The target is the response regulator receiver protein from Desulfotignum.

Target sequence: MKIILVDDETKFINMLARRLSLRGLDADVAYSGEQALEKAAQTRYDIAVLDMKMPGMSGLALKNKLLKKLPDIKFIFVTGHGGVDKNGNSDLSEEIFLAKPLNIDTLIDTIQQQIHPHK

Starting nanobody, numbered sequentially: QVQLQESGGGLVQAGDSLRLSCAASGRISSTNAMGWFRQAPGKEREFVAASFGFTFYGDSVKGRFTISRNNAKNTVYLQMNSLKPEDTAVYYCVAGTSPVIRPASRAGSYDYWGQGTQVTVSS

Predicted starting complex, target first:
């Protein structure tokens, strides 16, 4: 299982990758949408954990670009506190969202459910 | 545990506007999901709108309905404009206390459901 974590908050995402590694889940990190796309050209990821708000490229824009490269990739979106979105996100209504602050057990369970869903 | 109280339903004519309110009591915070589903006669419950850091809308209501939230009052609102007979349904306020949500999912995301309020749109 190949995981990529995408968040411009470098200390947070590096710490998250370390916590996943201690639980036996190796994850690559990217600090921007552009870096994530570069890594996706070199590695076939099974799941991407995307921050909703990043400078330059939104989580939705990155999702759409990743799907073109990796049609089978799964997504988990991470949302921060207090954002106001006047236009809505109907294109993401079917996606799965986790609230910050992020609990590591919740993230691991969500990753496992996305890869091995019960039918 | 959370209790949800809807208000603002009623009978209106096509083209009218209506505003629903839902007050939450109990242990719910501004970071928890709140939203609306609806159920028309003979149909399954349909996602309408949700607020969870961001706002989300069902395709059938996008551009006509607006969800808003007053976090100080733990209250969510649904402004319904340009109402159609197809919007006739029981509207349910929903809330989820889980940090994991799929906004449009009827199952698993929303642990608490209100009693529902009837909205009827006549032609």
């Amino acid at each position: 299982m190949k995981i990529i974590l995408v968040d411009d908050e470098t200390k947070f995402i590096n710490m998250l990758a370390r916590r996943l590694s201690l639980r036996g889940l190796d994850a690559d990190v990217a600090y921007s949408g552009e870096q994530a796309l570069e890594k996706a050209a070199q590695t076939r990821y099974d799941i991407a954990v995307l921050d909703m708000k990043m400078p330059g490229m939104s989580g939705l824009a990155l999702k759409n670009k990743l799907l073109k490269k990796l049609p089978d990739i799964k997504f988990i979106f991470v949302t921060g506190h207090g954002g106001v979105d006047k236009n809505g996100n109907s294109d993401l209504s079917e996606e799965i969202f986790l609230a910050k602050p992020l609990n590591i057990d919740t993230l691991i369970d969500t990753i496992q459910q996305q890869i091995h869903p019960h039918k | 545990q959370v209790q949800l109280q809807e208000s603002g339903g009623g009978l209106v004519q096509a083209g009218d506007s209506l505003r629903l309110s839902c007050a939450a009591s109990g242990r719910i915070s501004s970071t928890n999901a709140m939203g609306w589903f609806r159920q028309a006669p003979g149909k399954e419950r349909e996602f309408v709108a949700a607020s969870f850091g961001f706002t989300f809308y069902g395709d059938s209501v996008k551009g006509r309905f607006t969800i808003s939230r007053n976090n100080a009052k733990n209250t969510v609102y649904l402004q319904m404009n340009s109402l159609k007979p197809e919007d006739t349904a029981v509207y349910y306020c929903v809330a989820g206390t889980s940090p994991v949500i799929r906004p449009a999912s009827r199952a698993g995301s929303y642990d608490y459901w209100g009693q529902g309020t009837q909205v009827t749109v006549s032609s």

All structures and outcomes are computed rather than measured, with each effect inferred by comparing predicted interfaces.

## Step 1

The starting nanobody is the first template, and its P99 pairs backbones with target A99. Should P99->S be avoided?

Not necessarily; it is predicted to be neutral, and the template stays. Serine keeps the hydrogen bond, which needs only the backbone.

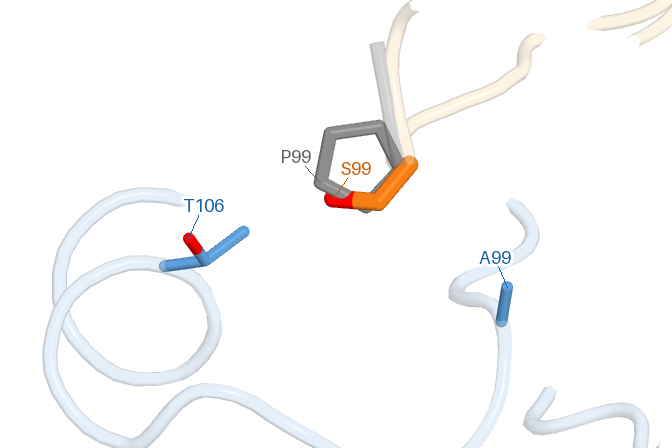
P99->S near target A99 and T106, with the old side chain gray, the new orange and target residues blue. The close-ups each come from a single predicted structure, whose polar contacts are dashed; the text counts only contacts that most of the models share.

## Step 2

Binder F54 rests against target M52, T79 and D85, while P99 and A104 bond to target A99 and S93. Is F54->I + P99->S + A104->P better, worse or a tie?

Worse, by prediction. I54 touches target M52 and N89, and P104 loses the backbone bond. Consecutive prolines at 103 and 104 may overconstrain CDR3.

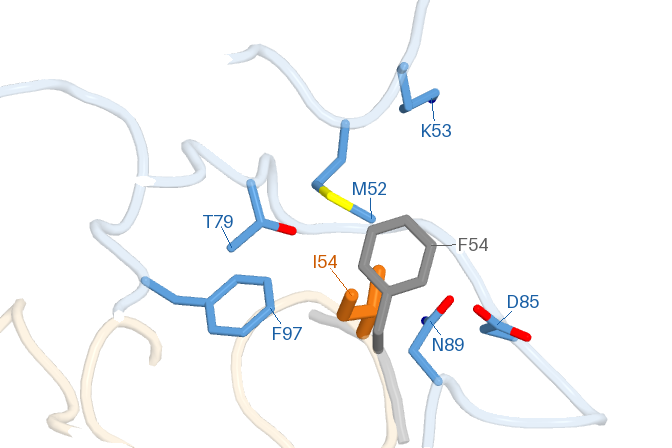
F54->I near target M52, T79, D85 and N89.

## Step 3

Binder F56 touches target N89, L92 and F97, Y57 meets target G88 and S93, and P99 pairs with target A99. Does F56->Y + Y57->T + P99->Y raise binding?

It doesn't; predicted binding falls sharply. No reliable arrangement emerges, so contacts cannot explain the loss.

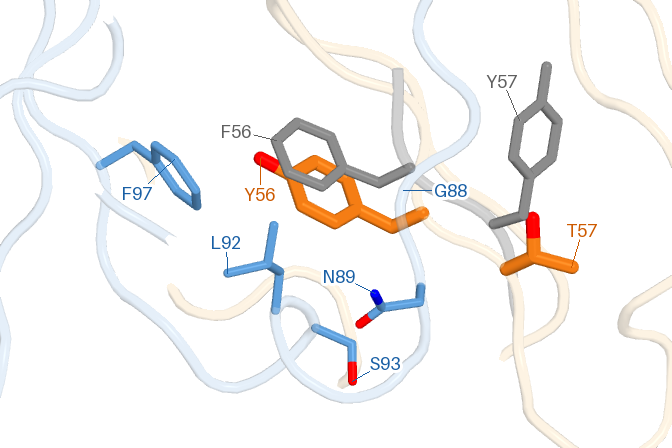
F56->Y + Y57->T near target G88, N89 and F97.

## Step 4

Binder T31 touches target H81, F54 and F56 cover target M52 and F97, and I101 bonds to the latter's backbone. Should T31->I + F54->M + F56->Y + I101->A be prioritized?

No; expected binding is far weaker and the placement uncertain. F56->Y recurs from step 3, making it suspect without isolating it.

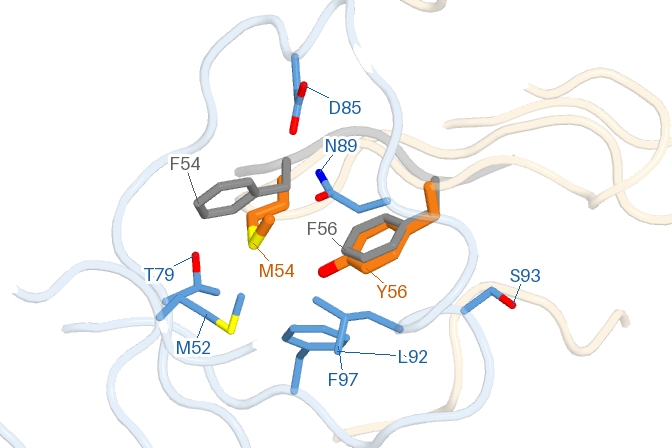
F54->M + F56->Y near target M52, T79 and F97.

## Step 5

Binder P99 pairs with target A99, P103 lies against target S93 and F97, and A104 bonds to that serine. How does P99->S + P103->G + A104->P affect complex formation?

It is predicted to be favored, and this becomes the template. G103 pairs backbones with target E95, P104 covers target S93 and F97, and binder S105 gains bonds to target S93. Unlike proline, glycine offers an amide hydrogen and flexibility, which may let the loop accommodate P104.

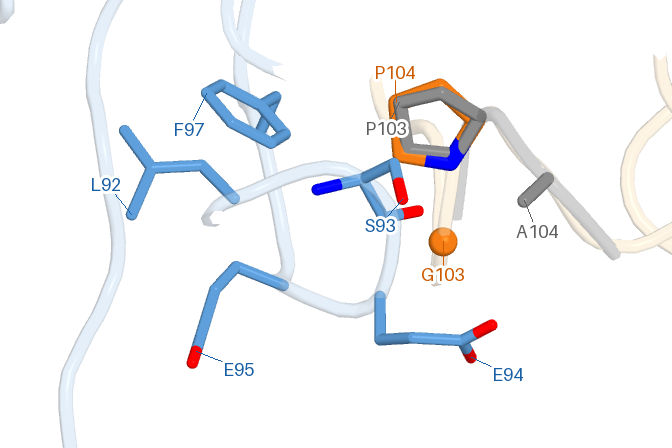
P103->G + A104->P near target S93, E95 and F97, with the old binder laid onto the new pose.

## Step 6

Binder T31 now touches target A99, I101 pairs with target F97, and S105 bonds to target S93 and E94. Can T31->P + I101->V + S105->Y be regarded as beneficial?

No, it is modelled as detrimental. P31 loses contact, V101 keeps its bond, and Y105 turns to target D85, N89 and L92. Losing serine's compact hydrogen bond network may contribute.

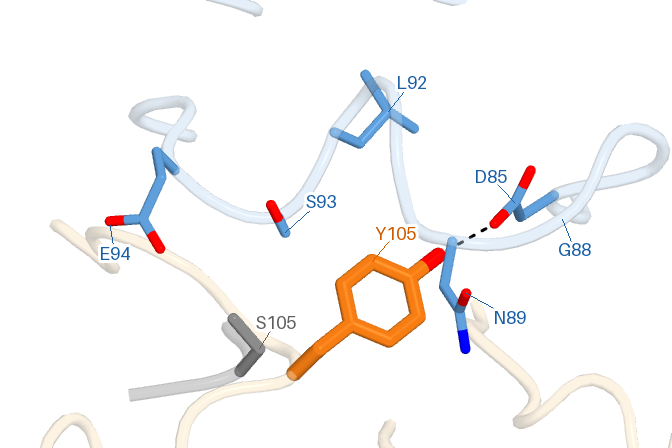
S105->Y near target D85, N89, S93 and E94.

## Step 7

Binder F54 sits against target M52, K53 and T79. Should F54->I be avoided?

No, it boosts predicted binding and joins the template. I54 touches target M52 and N89, and binder Y57 replaces K62 in bonding to target S90. The smaller, branched side chain may fit more comfortably, suggesting that step 2 suffered from its CDR3 edits.

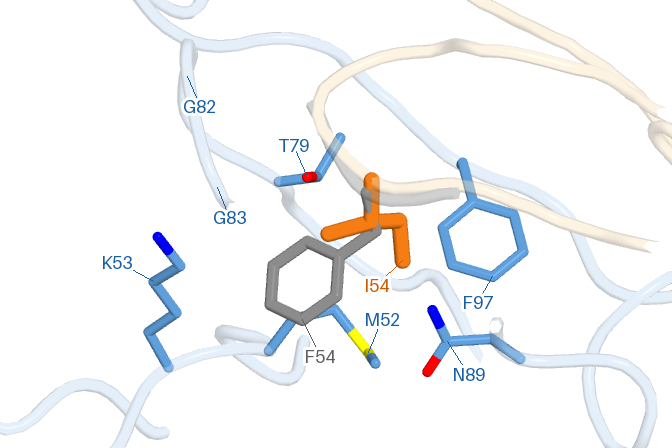
F54->I near target M52, K53, T79 and N89.

## Step 8

Binder T31 touches target A99, F52 spans target T79 and F97 through A99, G103 pairs with target E95, and R106 forms a salt bridge with target E94. Is T31->W + F52->I + G103->T + R106->Y better, worse or a tie?

Far worse, as computed. I52 covers less of the strand, T103 loses the backbone bond, and W31 and Y106 make no lasting contact. These losses probably add up.

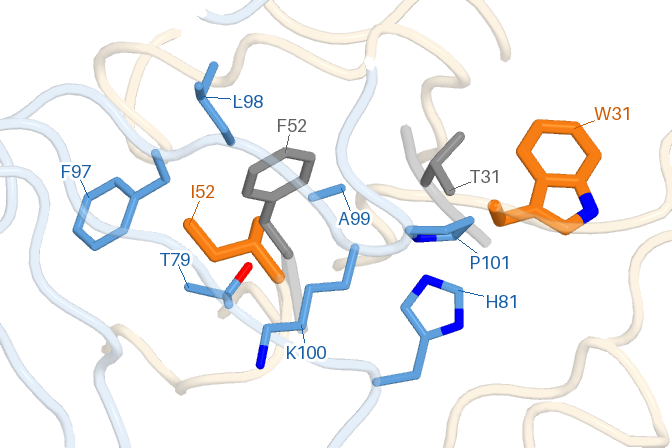
F52->I + T31->W near target T79, H81, F97 and A99.

## Step 9

Binder I28, in CDR1, has no stable target contact. Does I28->T raise binding?

It doesn't; predicted binding is about flat, and the template stays. Threonine also sits clear of the target, which likely explains the tie.

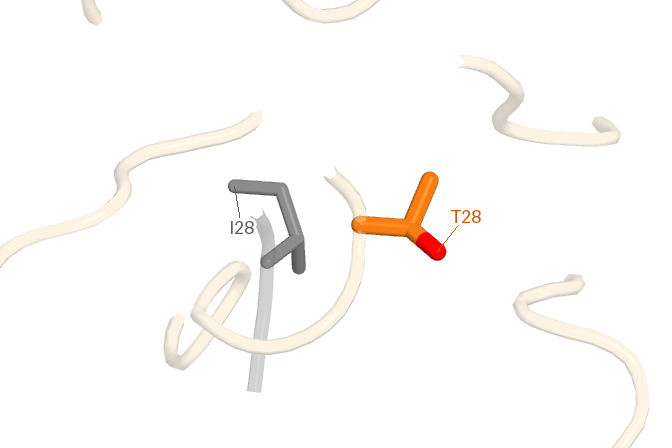
I28->T, with no target residue close enough to draw.

## Step 10

Binder F56 touches target N89, S93 and F97, while S99 and I101 pair with target A99 and F97. Should F56->I + S99->M + I101->F be prioritized?

No; expected binding falls steeply. I56 and F101 both reach target F97, but M99 loses its backbone bond, and binder T55 and Y57 lose bonds too. The ring at 56 may help seat CDR2.

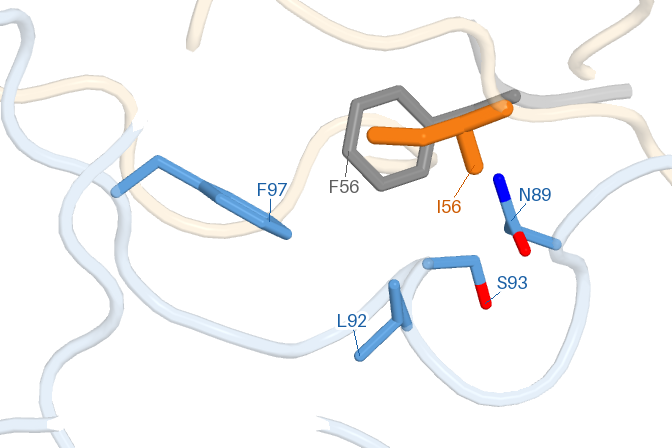
F56->I near target N89, L92, S93 and F97.

## Step 11

Binder S30 only grazes target H81. How does S30->K affect complex formation?

It is predicted to be essentially unaffected, so the template stays. Lysine settles against the histidine, but this peripheral contact apparently adds little.

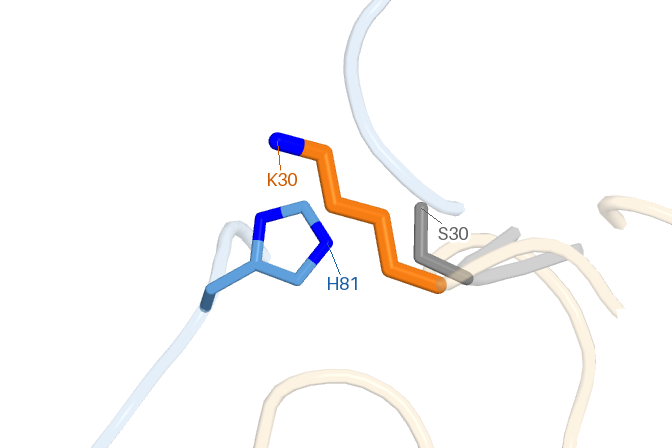
S30->K near target H81.

## Step 12

Binder T55 bonds to target D85 and N89, while S99, G103 and R106 engage target A99, E95 and E94. Is T55->P + S99->A + G103->S + R106->K beneficial?

No, it is predicted to be strongly detrimental. The CDR3 replacements keep their main bonds, but P55 merely brushes target G83 and N89. Proline lacks threonine's hydroxyl and amide hydrogen, a plausible cause.

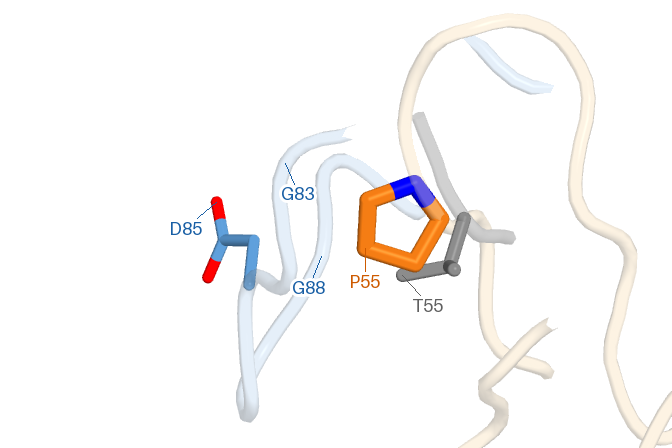
T55->P near target G83, D85 and G88.

## Step 13

Binder F52 and F56 both touch target F97, S99 pairs with target A99, and R102 meets target I96 and Q113. Should F52->S + F56->L + S99->T + R102->S be avoided?

Yes, predicted binding drops greatly, leaving no trustworthy pose to inspect. Removing both rings may strip away too much nonpolar surface.

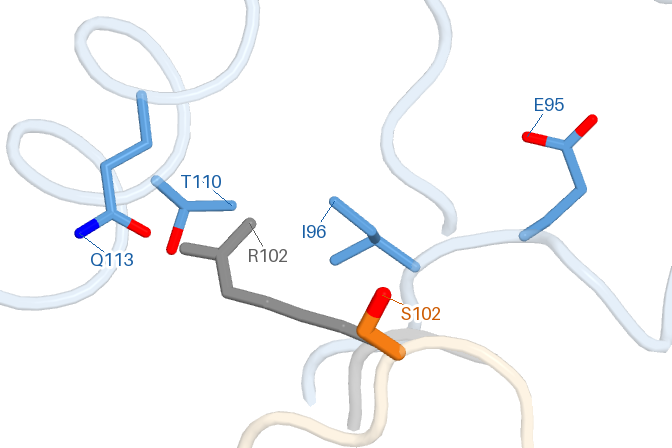
R102->S near target I96, T110 and Q113.

## Step 14

Binder Y57 lies along target N87 and G88, S99 and G103 pair with target A99 and E95, and P104 covers target S93 and F97. Is Y57->G + S99->H + G103->A + P104->A better, worse or a tie?

Much worse, by prediction. H99 keeps its bond and A104 gains one to target S93, but G57 scarcely reaches the target and A103 loses its pairing. Both loops probably sit less snugly.

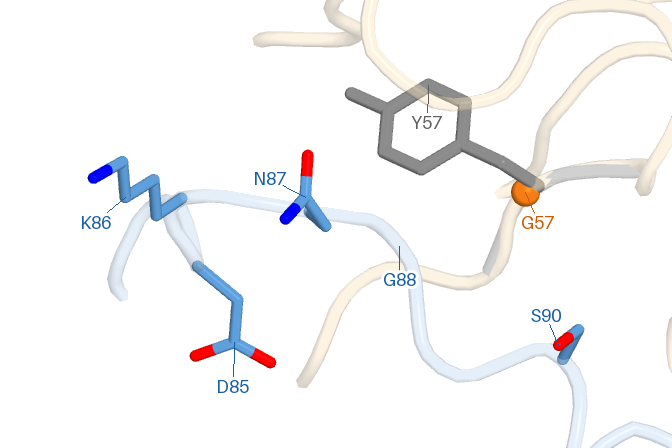
Y57->G near target N87, G88 and S90.

## Step 15

Binder T31 touches target A99 and I101 pairs with target F97, while binder G96 and S109 lack lasting contacts. Does T31->I + G96->L + I101->L + S109->A raise binding?

It does in the prediction, and all four edits enter the template. L101 keeps the backbone bond, while the others make no stable contact. The contacts do not explain the gain.

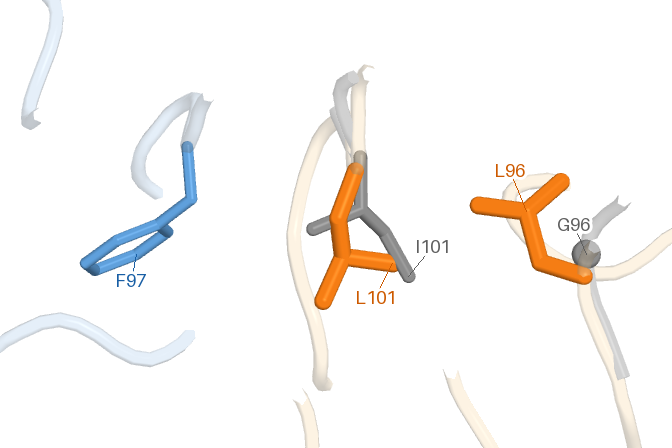
I101->L + G96->L, with target F97.

## Step 16

Binder G53, S99 and G103 pair with target G82, A99 and E95, and P104 covers target S93 and F97. Should G53->D + S99->N + G103->R + P104->N be prioritized?

No; expected binding plunges despite new bonds from D53, R103 and N104 to target T79, E94 and S93. Binder F52, I54 and T55 all lose contacts, suggesting that aspartate crowds CDR2.

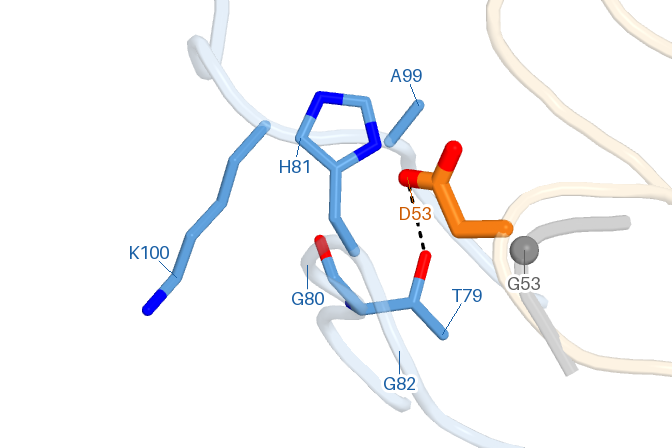
G53->D near target T79, G80 and G82.

## Step 17

Binder R106 forms a salt bridge with target E94. Can R106->E be regarded as beneficial?

No, it is computed to be detrimental. Two negative charges now sit close together, and binder S105 loses its bond to target E94. Repulsion replacing attraction is the likely reason.

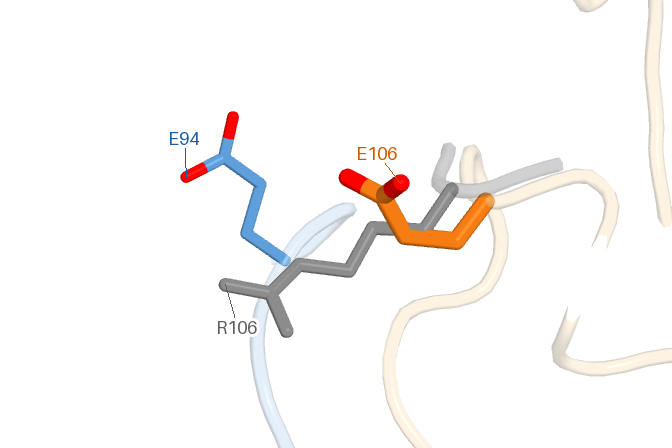
R106->E near target E94.

## Step 18

Binder F52 spans target T79 and F97 through A99, G103 pairs with target E95, and S105 bonds to target S93 and E94. How does F52->Y + G103->N + S105->Q affect complex formation?

It is predicted to be strongly disfavored. N103 keeps its pairing, but Q105 retains only part of serine's network. Y52 bonds to target A99 and leaves target T79, while binder G53 loses its bond. The added bulk may displace both loops.

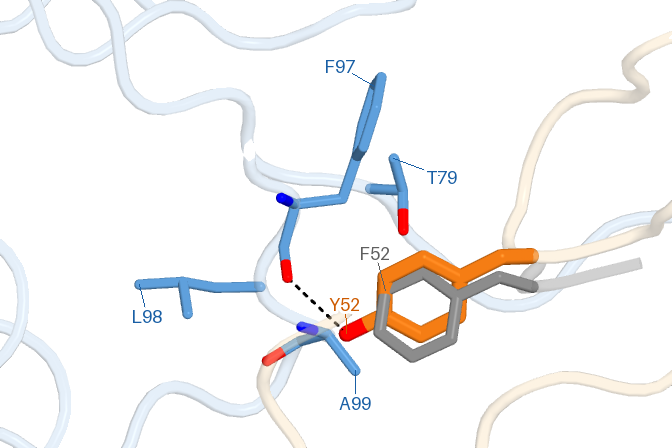
F52->Y near target T79, F97, L98 and A99.

## What the predictions favor

The best design carries the edits from steps 5, 7 and 15 and is predicted to bind far better than the start.

Final sequence: QVQLQESGGGLVQAGDSLRLSCAASGRISSINAMGWFRQAPGKEREFVAASFGITFYGDSVKGRFTISRNNAKNTVYLQMNSLKPEDTAVYYCVALTSSVLRGPSRAGAYDYWGQGTQVTVSS

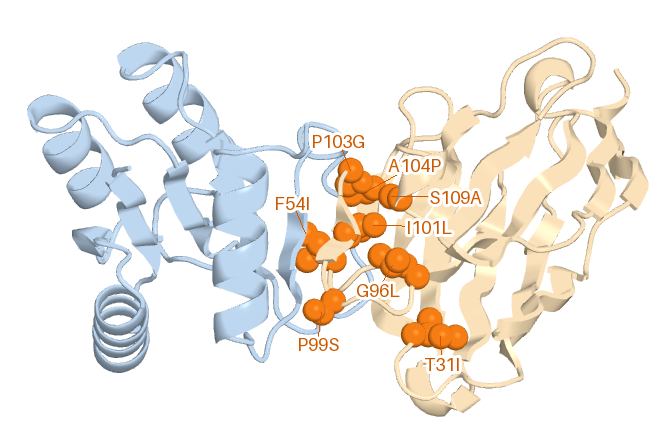
The final complex, with the target pale blue, the binder pale orange and changed side chains as orange spheres.

The predictions favor a CDR3 whose backbone at 99, 101 and 103 pairs with target A99, F97 and E95. Glycine at binder 103 followed by proline suits this stretch. Binder R102 reaches target I96 and Q113, a small hydroxyl side chain at 105 bonds to target S93, and a positive charge at 106 complements target E94.

In CDR2, they favor phenylalanines at 52 and 56 around target F97, glycine at 53, isoleucine at 54 against target M52, and T55 and Y57 along the target loop from D85 to N89.

They disfavor a negative charge at binder 106. Proline at 55, consecutive prolines at 103 and 104, bulk at 53 or 105, and replacing the rings at 52, 56 or 57 also look unfavorable, though that evidence comes only from combined edits.